# Minibinder design against a clostridial phospholipase D-like protein

The target is a phospholipase D-like domain-containing protein from Clostridia, and its sequence may represent a single domain.

Target sequence: MERAIFYIDHVEELKEYIEKLLRKEAVSEVLISGTFDNEVYQEIIERTLITDNIKKSKIIIPMVGRNGIVSRNYINKICSAGGHMKINSKYRSNIVVIGNYALILSFSSKHYHNGTIKVNFEYCVVTNDEEVVKKITNKFNDIWNYSLPLVEN

Starting binder: HRRRSNSEIIERLAEEVHKDFFQIIKVIDKMDDDDDDDDDDDDDEEKIRKLLREAKDLVKLIKKLER

Here is the predicted structure of the unmutated complex.
């Protein structure tokens, strides 16, 4: 397998790359964690849905309902399609694992006087190094096991 | 003196990028196991941001060497 180590600093390139990874034949697992305080995570989830990978996904969100970025209706859409979601307020890293690829994303936030917060994608760093991906995956699954299930209405 | 090839330099830089990733995992591990109730949670996020920026800068250098 050819080594991948690079960065992406444009949203459109990130969207295209995520979909490219999701359309690979041997996608065994999709791991998604982050603040979910931005449009990019919504695009990652949507592309996971349209590529029929949501059933293979584990999604850790920090909280339900702070300014409604992950609404209950959206959570229900993901879960109805067979996605798996949990809550963990202490795990605040922006990490995506798709198959053998790990992506760590960076965002900035800007607060406006009208009370809105704009979260902007800065860049992500991508690696397919087997040891790195394995360690990230193992840590994600440990956190997943301690995370709160989305039971209750 | 001896010059390292670009391939050797790229390998060393890639190792440094992976070290930054391992340090990020270490910070995440402390966030998971931390029984400490003080106010350093925001510091952990900043540590991760700093480490990721270092990794991104190293990757940028790798790209220059690959052309």
């Amino acid at each position: 397998m050819e080594r991948a180590i690079f960065y992406i600093d444009h949203v459109e390139e990130l969207k295209e790359y995520i979909e490219k990874l999701l359309r690979k034949e041997a996608v065994s697992e999709v791991l998604i964690s982050g603040t979910f305080d931005n449009e990019v995570y919504q695009e990652i989830i949507e592309r996971t849905l349209i590529t029929d990978n949501i059933k293979k996904s584990k999604i850790i969100i920090p909280m339900v309902g702070r300014n409604g970025i992950v609404s209950r209706n959206y959570i229900n859409k993901i879960c109805s399609a067979g996605g798996h979601m949990k809550i963990n307020s202490k795990y605040r890293s922006n990490i995506v694992v798709i198959g053998n690829y790990a992506l760590i994303l960076s965002f900035s936030s800007k607060h406006y006087h009208n009370g809105t917060i704009k979260v902007n994608f800065e860049y992500c760093v991508v690696t397919n190094d087997e040891e790195v991906v394995k360690k990230i995956t193992n840590k994600f699954n440990d956190i997943w096991n301690y995370s709160l299930p989305l039971v209750e209405n | 003196h001896r010059r390292r090839s670009n391939s050797e330099i790229i390998e060393r830089l890639a190792e440094e990028v992976h070290k930054d990733f391992f340090q990020i995992i270490k910070v995440i591990d402390k966030m998971d196991d931390d029984d400490d109730d003080d106010d350093d949670d925001d510091d952990d996020e900043e540590k991760i941001r700093k480490l990721l920026r270092e990794a991104k800068d190293l990757v940028k250098l790798i790209k220059k060497l690959e052309r």

The site spans a set of target strands, including I5, Y7, I104, Y123 and V125, a neighboring helix carrying V132, K135, I136 and K139, and nearby loops. The 67-residue binder lays two helices across it, joined by an aspartate-rich stretch.

All structures here are computational models, and the binding outcomes are predictions drawn from them, not measurements. Each design makes replacements in the incumbent, the best binder so far, and is compared with it.

## 1. F21→H + K56→I

F21→H + K56→I ranks far worse than the starting binder. In the incumbent, F21 of the first helix sits against the target's I104, V125, T127 and V132, while K56 of the second lies along target Y7 and Y123. The variant cannot be placed reliably, so its contacts are unknown. A polar histidine plausibly suits F21's largely hydrophobic patch poorly, though isoleucine may share the blame.

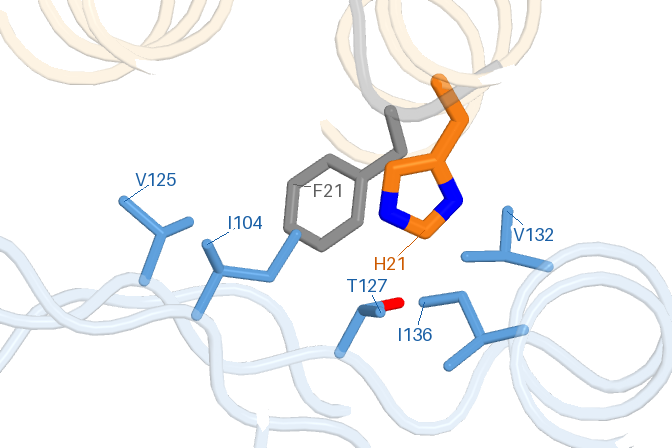
F21→H overlaid on the incumbent's pose near target I104, V125 and V132, with the old side chain gray, the new one orange and target residues blue. Throughout, dashed lines are the polar contacts of just the one model drawn; some don't hold up in repeat predictions, and the text doesn't count them.

## 2. R53→Y + K60→D

The predicted effect of R53→Y + K60→D is strongly negative. Both positions lie in the second helix. Tyrosine keeps R53's backbone hydrogen bond to target Y123 and also rests against that residue. Aspartate still touches target Y7, as K60 did, and adds a hydrogen bond to it. These contacts do not explain the decline.

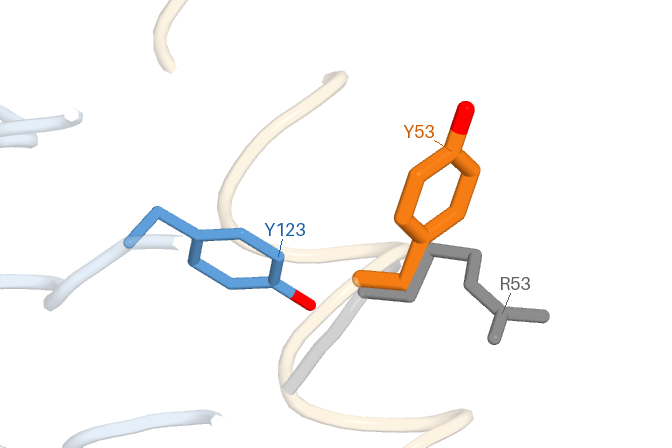
R53→Y beside target Y123.

## 3. E11→D + K56→Y + I62→T

E11→D + K56→Y + I62→T is predicted to be highly deleterious, and no dependable pose emerges. In the incumbent, E11 forms a salt bridge with target R3, K56 meets target Y7 and Y123, and I62 touches target I5. Aspartate has a shorter reach than glutamate, and threonine offers less hydrophobic surface than isoleucine. Either could matter, but neither is separable from the tyrosine.

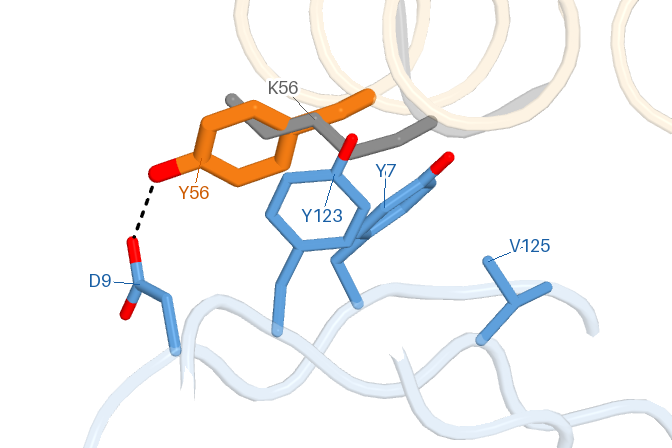
K56→Y with target Y7, D9, Y123 and V125.

## 4. H18→Y + L52→Q

With H18→Y + L52→Q, the binder is predicted to bind far more weakly. Its placement is uncertain. H18 originally lies against target D129 and V132, while L52 nestles among target I104, L105, S106, Y123 and V125. Putting a polar amide into that mostly nonpolar strand surface is a likely cost, although the bulkier ring at 18 may also contribute.

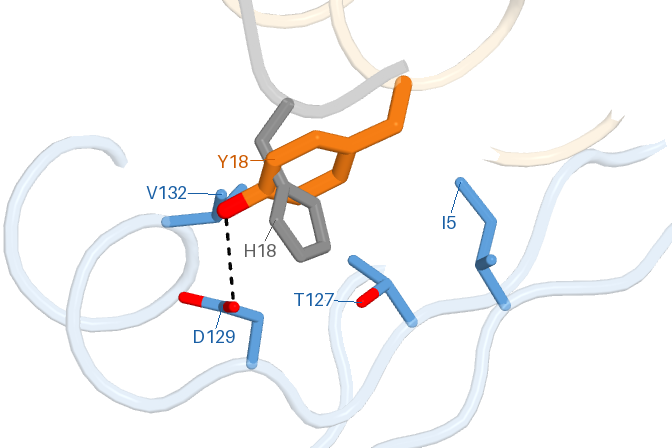
H18→Y near target I5, T127, D129 and V132.

## 5. E11→Q + R49→K + K56→A

E11→Q + R49→K + K56→A ranks much worse. Neutral glutamine only grazes target R3, where E11 made a salt bridge. Lysine gives up R49's bridge to target E122 and hydrogen-bonds to the target's F107 backbone instead. Alanine still meets target Y7 and Y123, but binder D32 loses its packing against target K139. The two missing ion pairs may account for the drop, suggesting that keeping a charge, as at 49, does not guarantee keeping its partner.

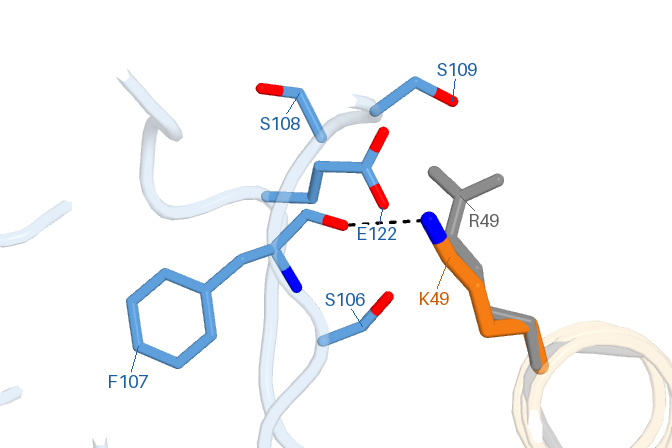
R49→K near target F107 and E122.

## 6. F21→Y + I62→N

The pair F21→Y + I62→N has a large negative predicted effect and leaves the binding pose unresolved. Tyrosine would bring a hydroxyl to F21's patch around target I104, V125 and V132, where it might lack room or a partner. Asparagine would put a polar group where I62 meets target I5. Both plausibly spoil hydrophobic contacts.

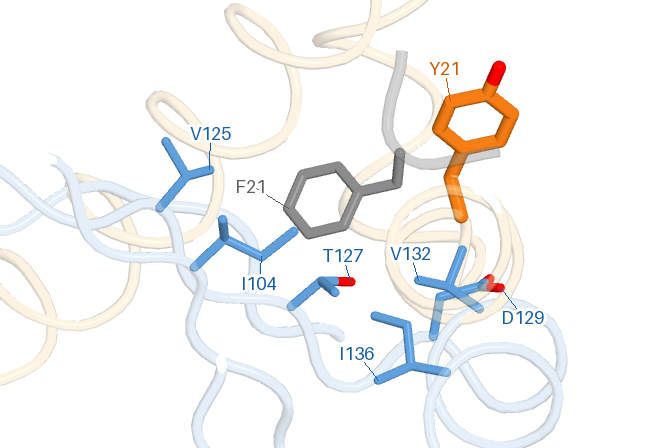
F21→Y overlaid on the incumbent's pose, among target I104, V125, T127 and V132.

## 7. F22→I + M31→K

F22→I + M31→K is predicted to be deleterious. In the first helix, F22 spans E131, V132 and K135 of the target helix, whereas isoleucine reaches only K135. M31 rests against target R92, but lysine finds no stable contact, perhaps because the two positive charges repel. The binder also loses E45's salt bridge with target R92 and D32's packing against target K139. Either replacement could be responsible.

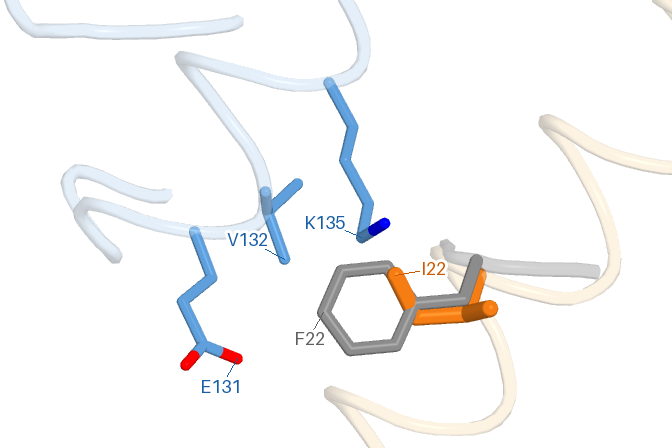
F22→I facing target E131, V132 and K135.

## 8. I10→M + R49→H

The design carrying I10→M + R49→H ranks far below the incumbent and has no trustworthy pose. I10 only brushes target R3, so it has little direct contact to lose. R49, however, pairs with target E122, and histidine is shorter and usually uncharged. Losing that pair would fit design 5, though neither design isolates it.

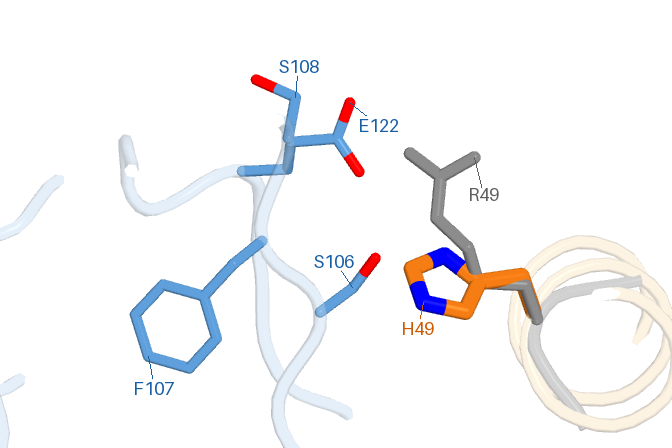
R49→H near target S106, F107, S108 and E122.

## 9. V17→H + D29→G + K63→R

V17→H + D29→G + K63→R is predicted to bind much more weakly, with no reliable model of the complex. In the incumbent, V17 touches target I5, D29 forms a salt bridge with target K139, and K63 has no lasting target contact. Histidine adds bulk and polarity at a hydrophobic spot, while glycine removes a charge and tends to loosen helices. These seem likelier causes than the conservative arginine.

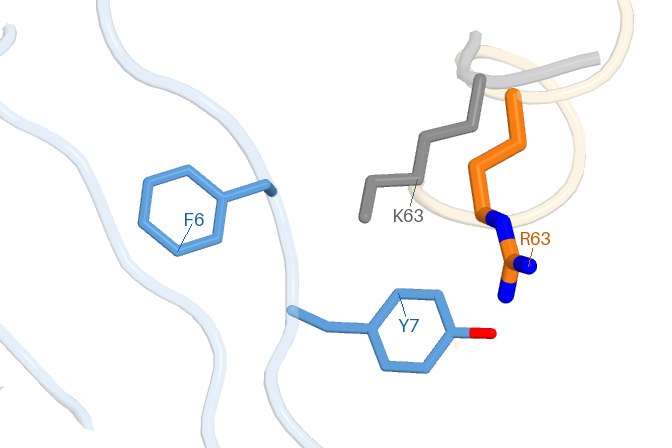
K63→R overlaid on the incumbent's pose, near target F6 and Y7.

## 10. F22→V + I25→D

For F22→V + I25→D, the predicted effect is sharply negative. The variant's position on the target is unclear. The original residues together cover the target helix, F22 at E131, V132 and K135, and I25 at K135 and I136. Valine offers much less surface than phenylalanine, and aspartate would bring a charge against I136, a cost the nearby lysine may not offset.

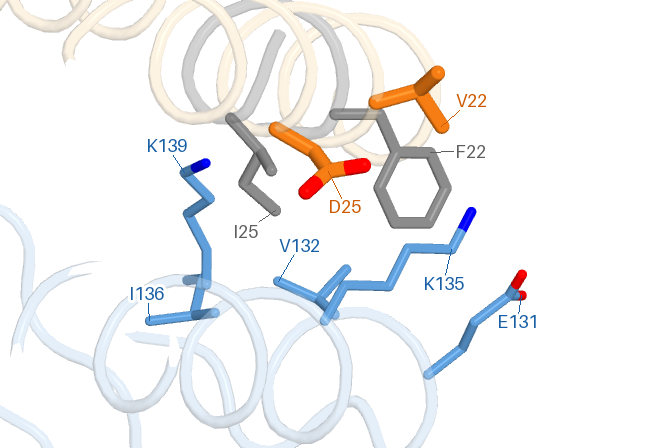
F22→V and I25→D overlaid on the incumbent's pose, beside target V132, K135, I136 and K139.

## 11. F21→V + F22→K

F21→V + F22→K ranks far worse, and the model cannot settle on a pose. Both aromatic rings are removed from the middle of the first helix. Valine probably underfills F21's place among target I104, V125 and V132, and lysine at 22 would face the like charge of target K135. The original binder remains the incumbent.

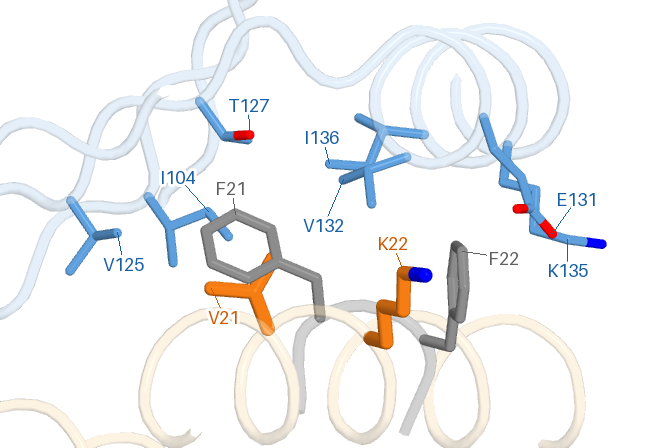
F21→V and F22→K near target I104, V125, V132 and K135.

## 12. D41→F + V59→A

D41→F + V59→A is predicted to be beneficial and becomes the incumbent. D41, early in the second helix, has no steady partner, whereas phenylalanine lies against target R92. Aromatic rings often pair well with arginine. Alanine retains only F6 of V59's contacts with target I5, F6 and Y7, and binder H18 now reaches target I5. The ring's new contact may drive the gain, or the smaller alanine may let the helices settle differently.

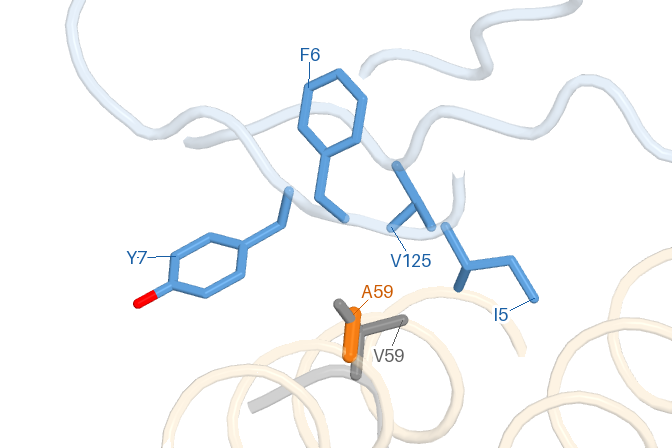
V59→A beside target I5, F6, Y7 and V125.

## 13. D32→V + D36→V

Built on design 12, D32→V + D36→V ranks better, and both replacements are kept. In that incumbent, D32, near the end of the first helix, salt-bridges to target K139 and hydrogen-bonds to target Y146, but also sits close to the like charge of target D142. Valine instead meets target K90, Y91 and I143. Relieving repulsion and adding nonpolar contact may outweigh the lost polar bonds. Loop position 36 has no stable target contact before or after, so any contribution is probably indirect.

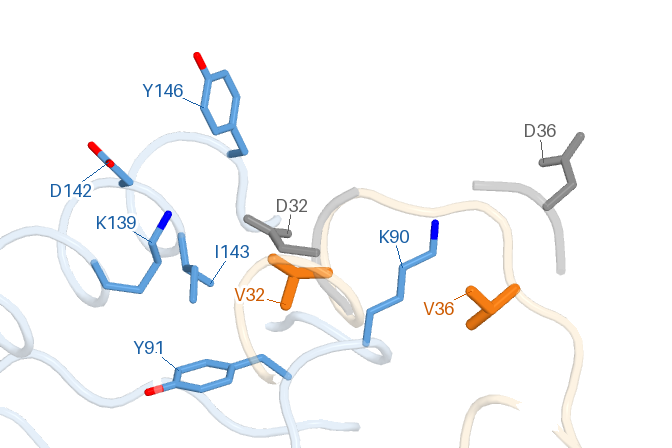
D32→V and D36→V, with target K90, Y91, K139, D142, I143 and Y146.

## 14. E11→D + D29→P + R53→H

Against design 13, E11→D + D29→P + R53→H is predicted to be strongly deleterious. The shorter aspartate no longer engages target R3. Proline loses D29's salt bridge, scarcely reaches target K139, and may distort the first helix. Histidine preserves R53's backbone hydrogen bond to target Y123. As in design 5, the decline accompanies two lost ion pairs.

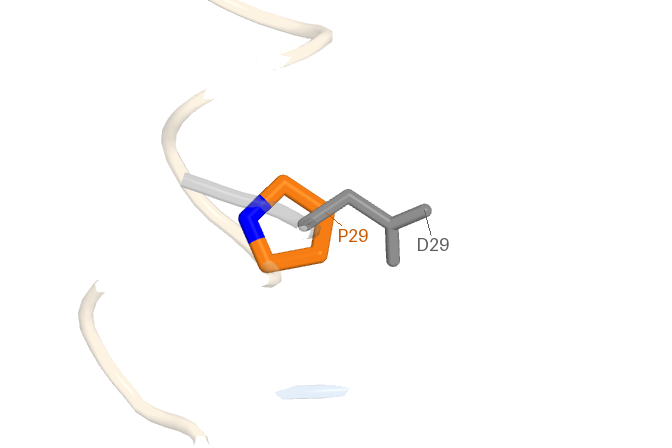
D29→P, with the old binder overlaid on the new pose and no target residue close enough to draw.

## 15. H18→K + I25→V + D33→F

H18→K + I25→V + D33→F is predicted to bind more tightly than design 13 and takes over as incumbent. All three lie in the first helix. Lysine keeps H18's contact with target V132 and forms salt bridges with target D129 and E131. Valine retains I25's contacts with target K135, I136 and K139. Phenylalanine replaces an unengaged aspartate and covers target D142, I143 and Y146.

Elsewhere, binder D35 pairs with target K90, and binder A59 and I62 gain contact with target I5. Binder F21 and A55 lose touch with target I136 and V125, respectively. The new ion pairs and aromatic contact are plausible sources of the gain, but none is tested alone.

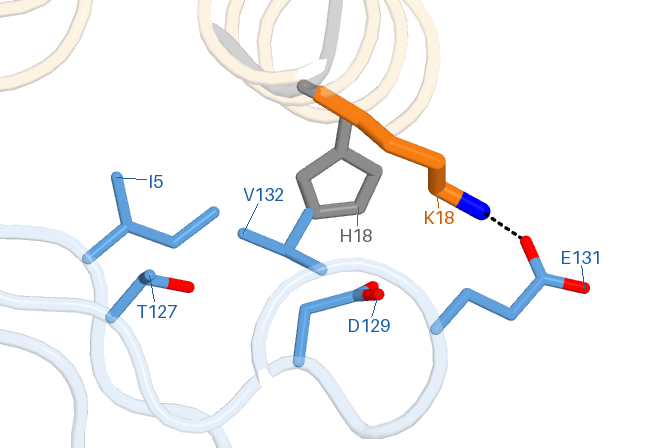
H18→K near target D129, E131 and V132.

## 16. F22→L + K56→F

F22→L + K56→F is predicted to be neutral, so design 15 stays. Leucine keeps F22's contacts with target V132 and K135 but not E131. Phenylalanine keeps K56's contacts with target Y7 and Y123 but not V125. Smaller shifts run both ways: binder A55 regains target V125, for example, while binder R53 trades its backbone hydrogen bond to target Y123 for packing. Both positions seem to allow some substitution, unless opposing effects cancel.

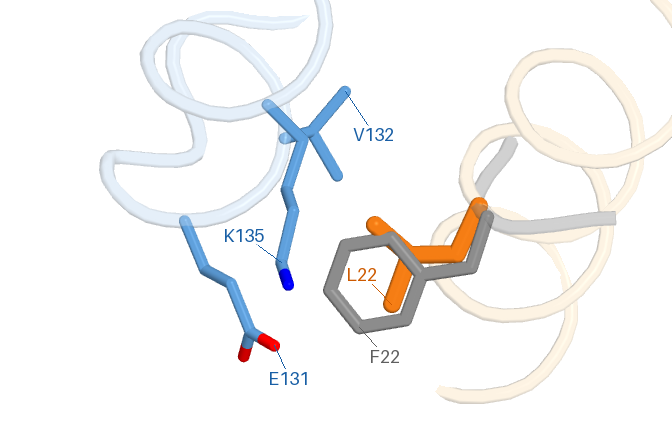
F22→L beside target E131, V132 and K135.

## The final design

Design 15 is the best overall, ranking far better than the start with a confidently modeled interface. It carries H18→K + I25→V + D32→V + D33→F + D36→V + D41→F + V59→A.

Final binder: HRRRSNSEIIERLAEEVKKDFFQIVKVIDKMVFDDVDDDDFDDDEEKIRKLLREAKDLAKLIKKLER

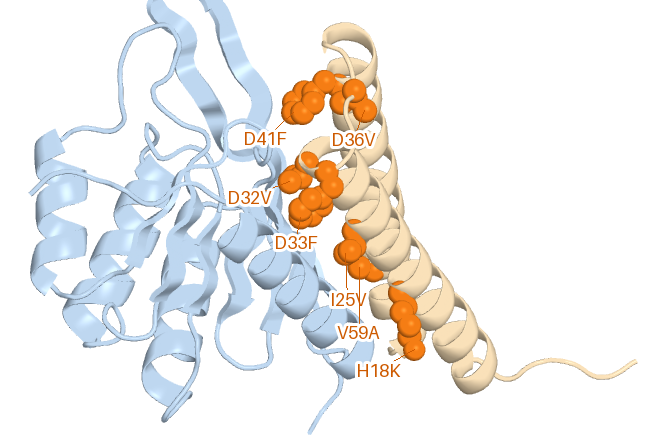
The final complex, with the target pale blue, the binder pale orange and side chains that differ from the start as orange spheres.

## What the target wants

The predictions favor a hydrophobic center, with binder F21 and L52 on the target's I104 and V125. They favor phenylalanine or perhaps leucine at 22 and valine or isoleucine at 25 against the target helix, and nonpolar residues at 17, 59 and 62 around target I5.

At the rim, the favored binder has E11 for target R3, K18 for D129 and E131, D29 for K139, and R49 for E122. It also replaces aspartates with V32 and F33 near target I143, and with F41 against target R92.

Since every design combines replacements, these preferences are inferred. The predictions argue against polar groups in the hydrophobic center, shortened or neutralized salt-bridge partners, glycine or proline at 29, and acidic side chains close to target D142.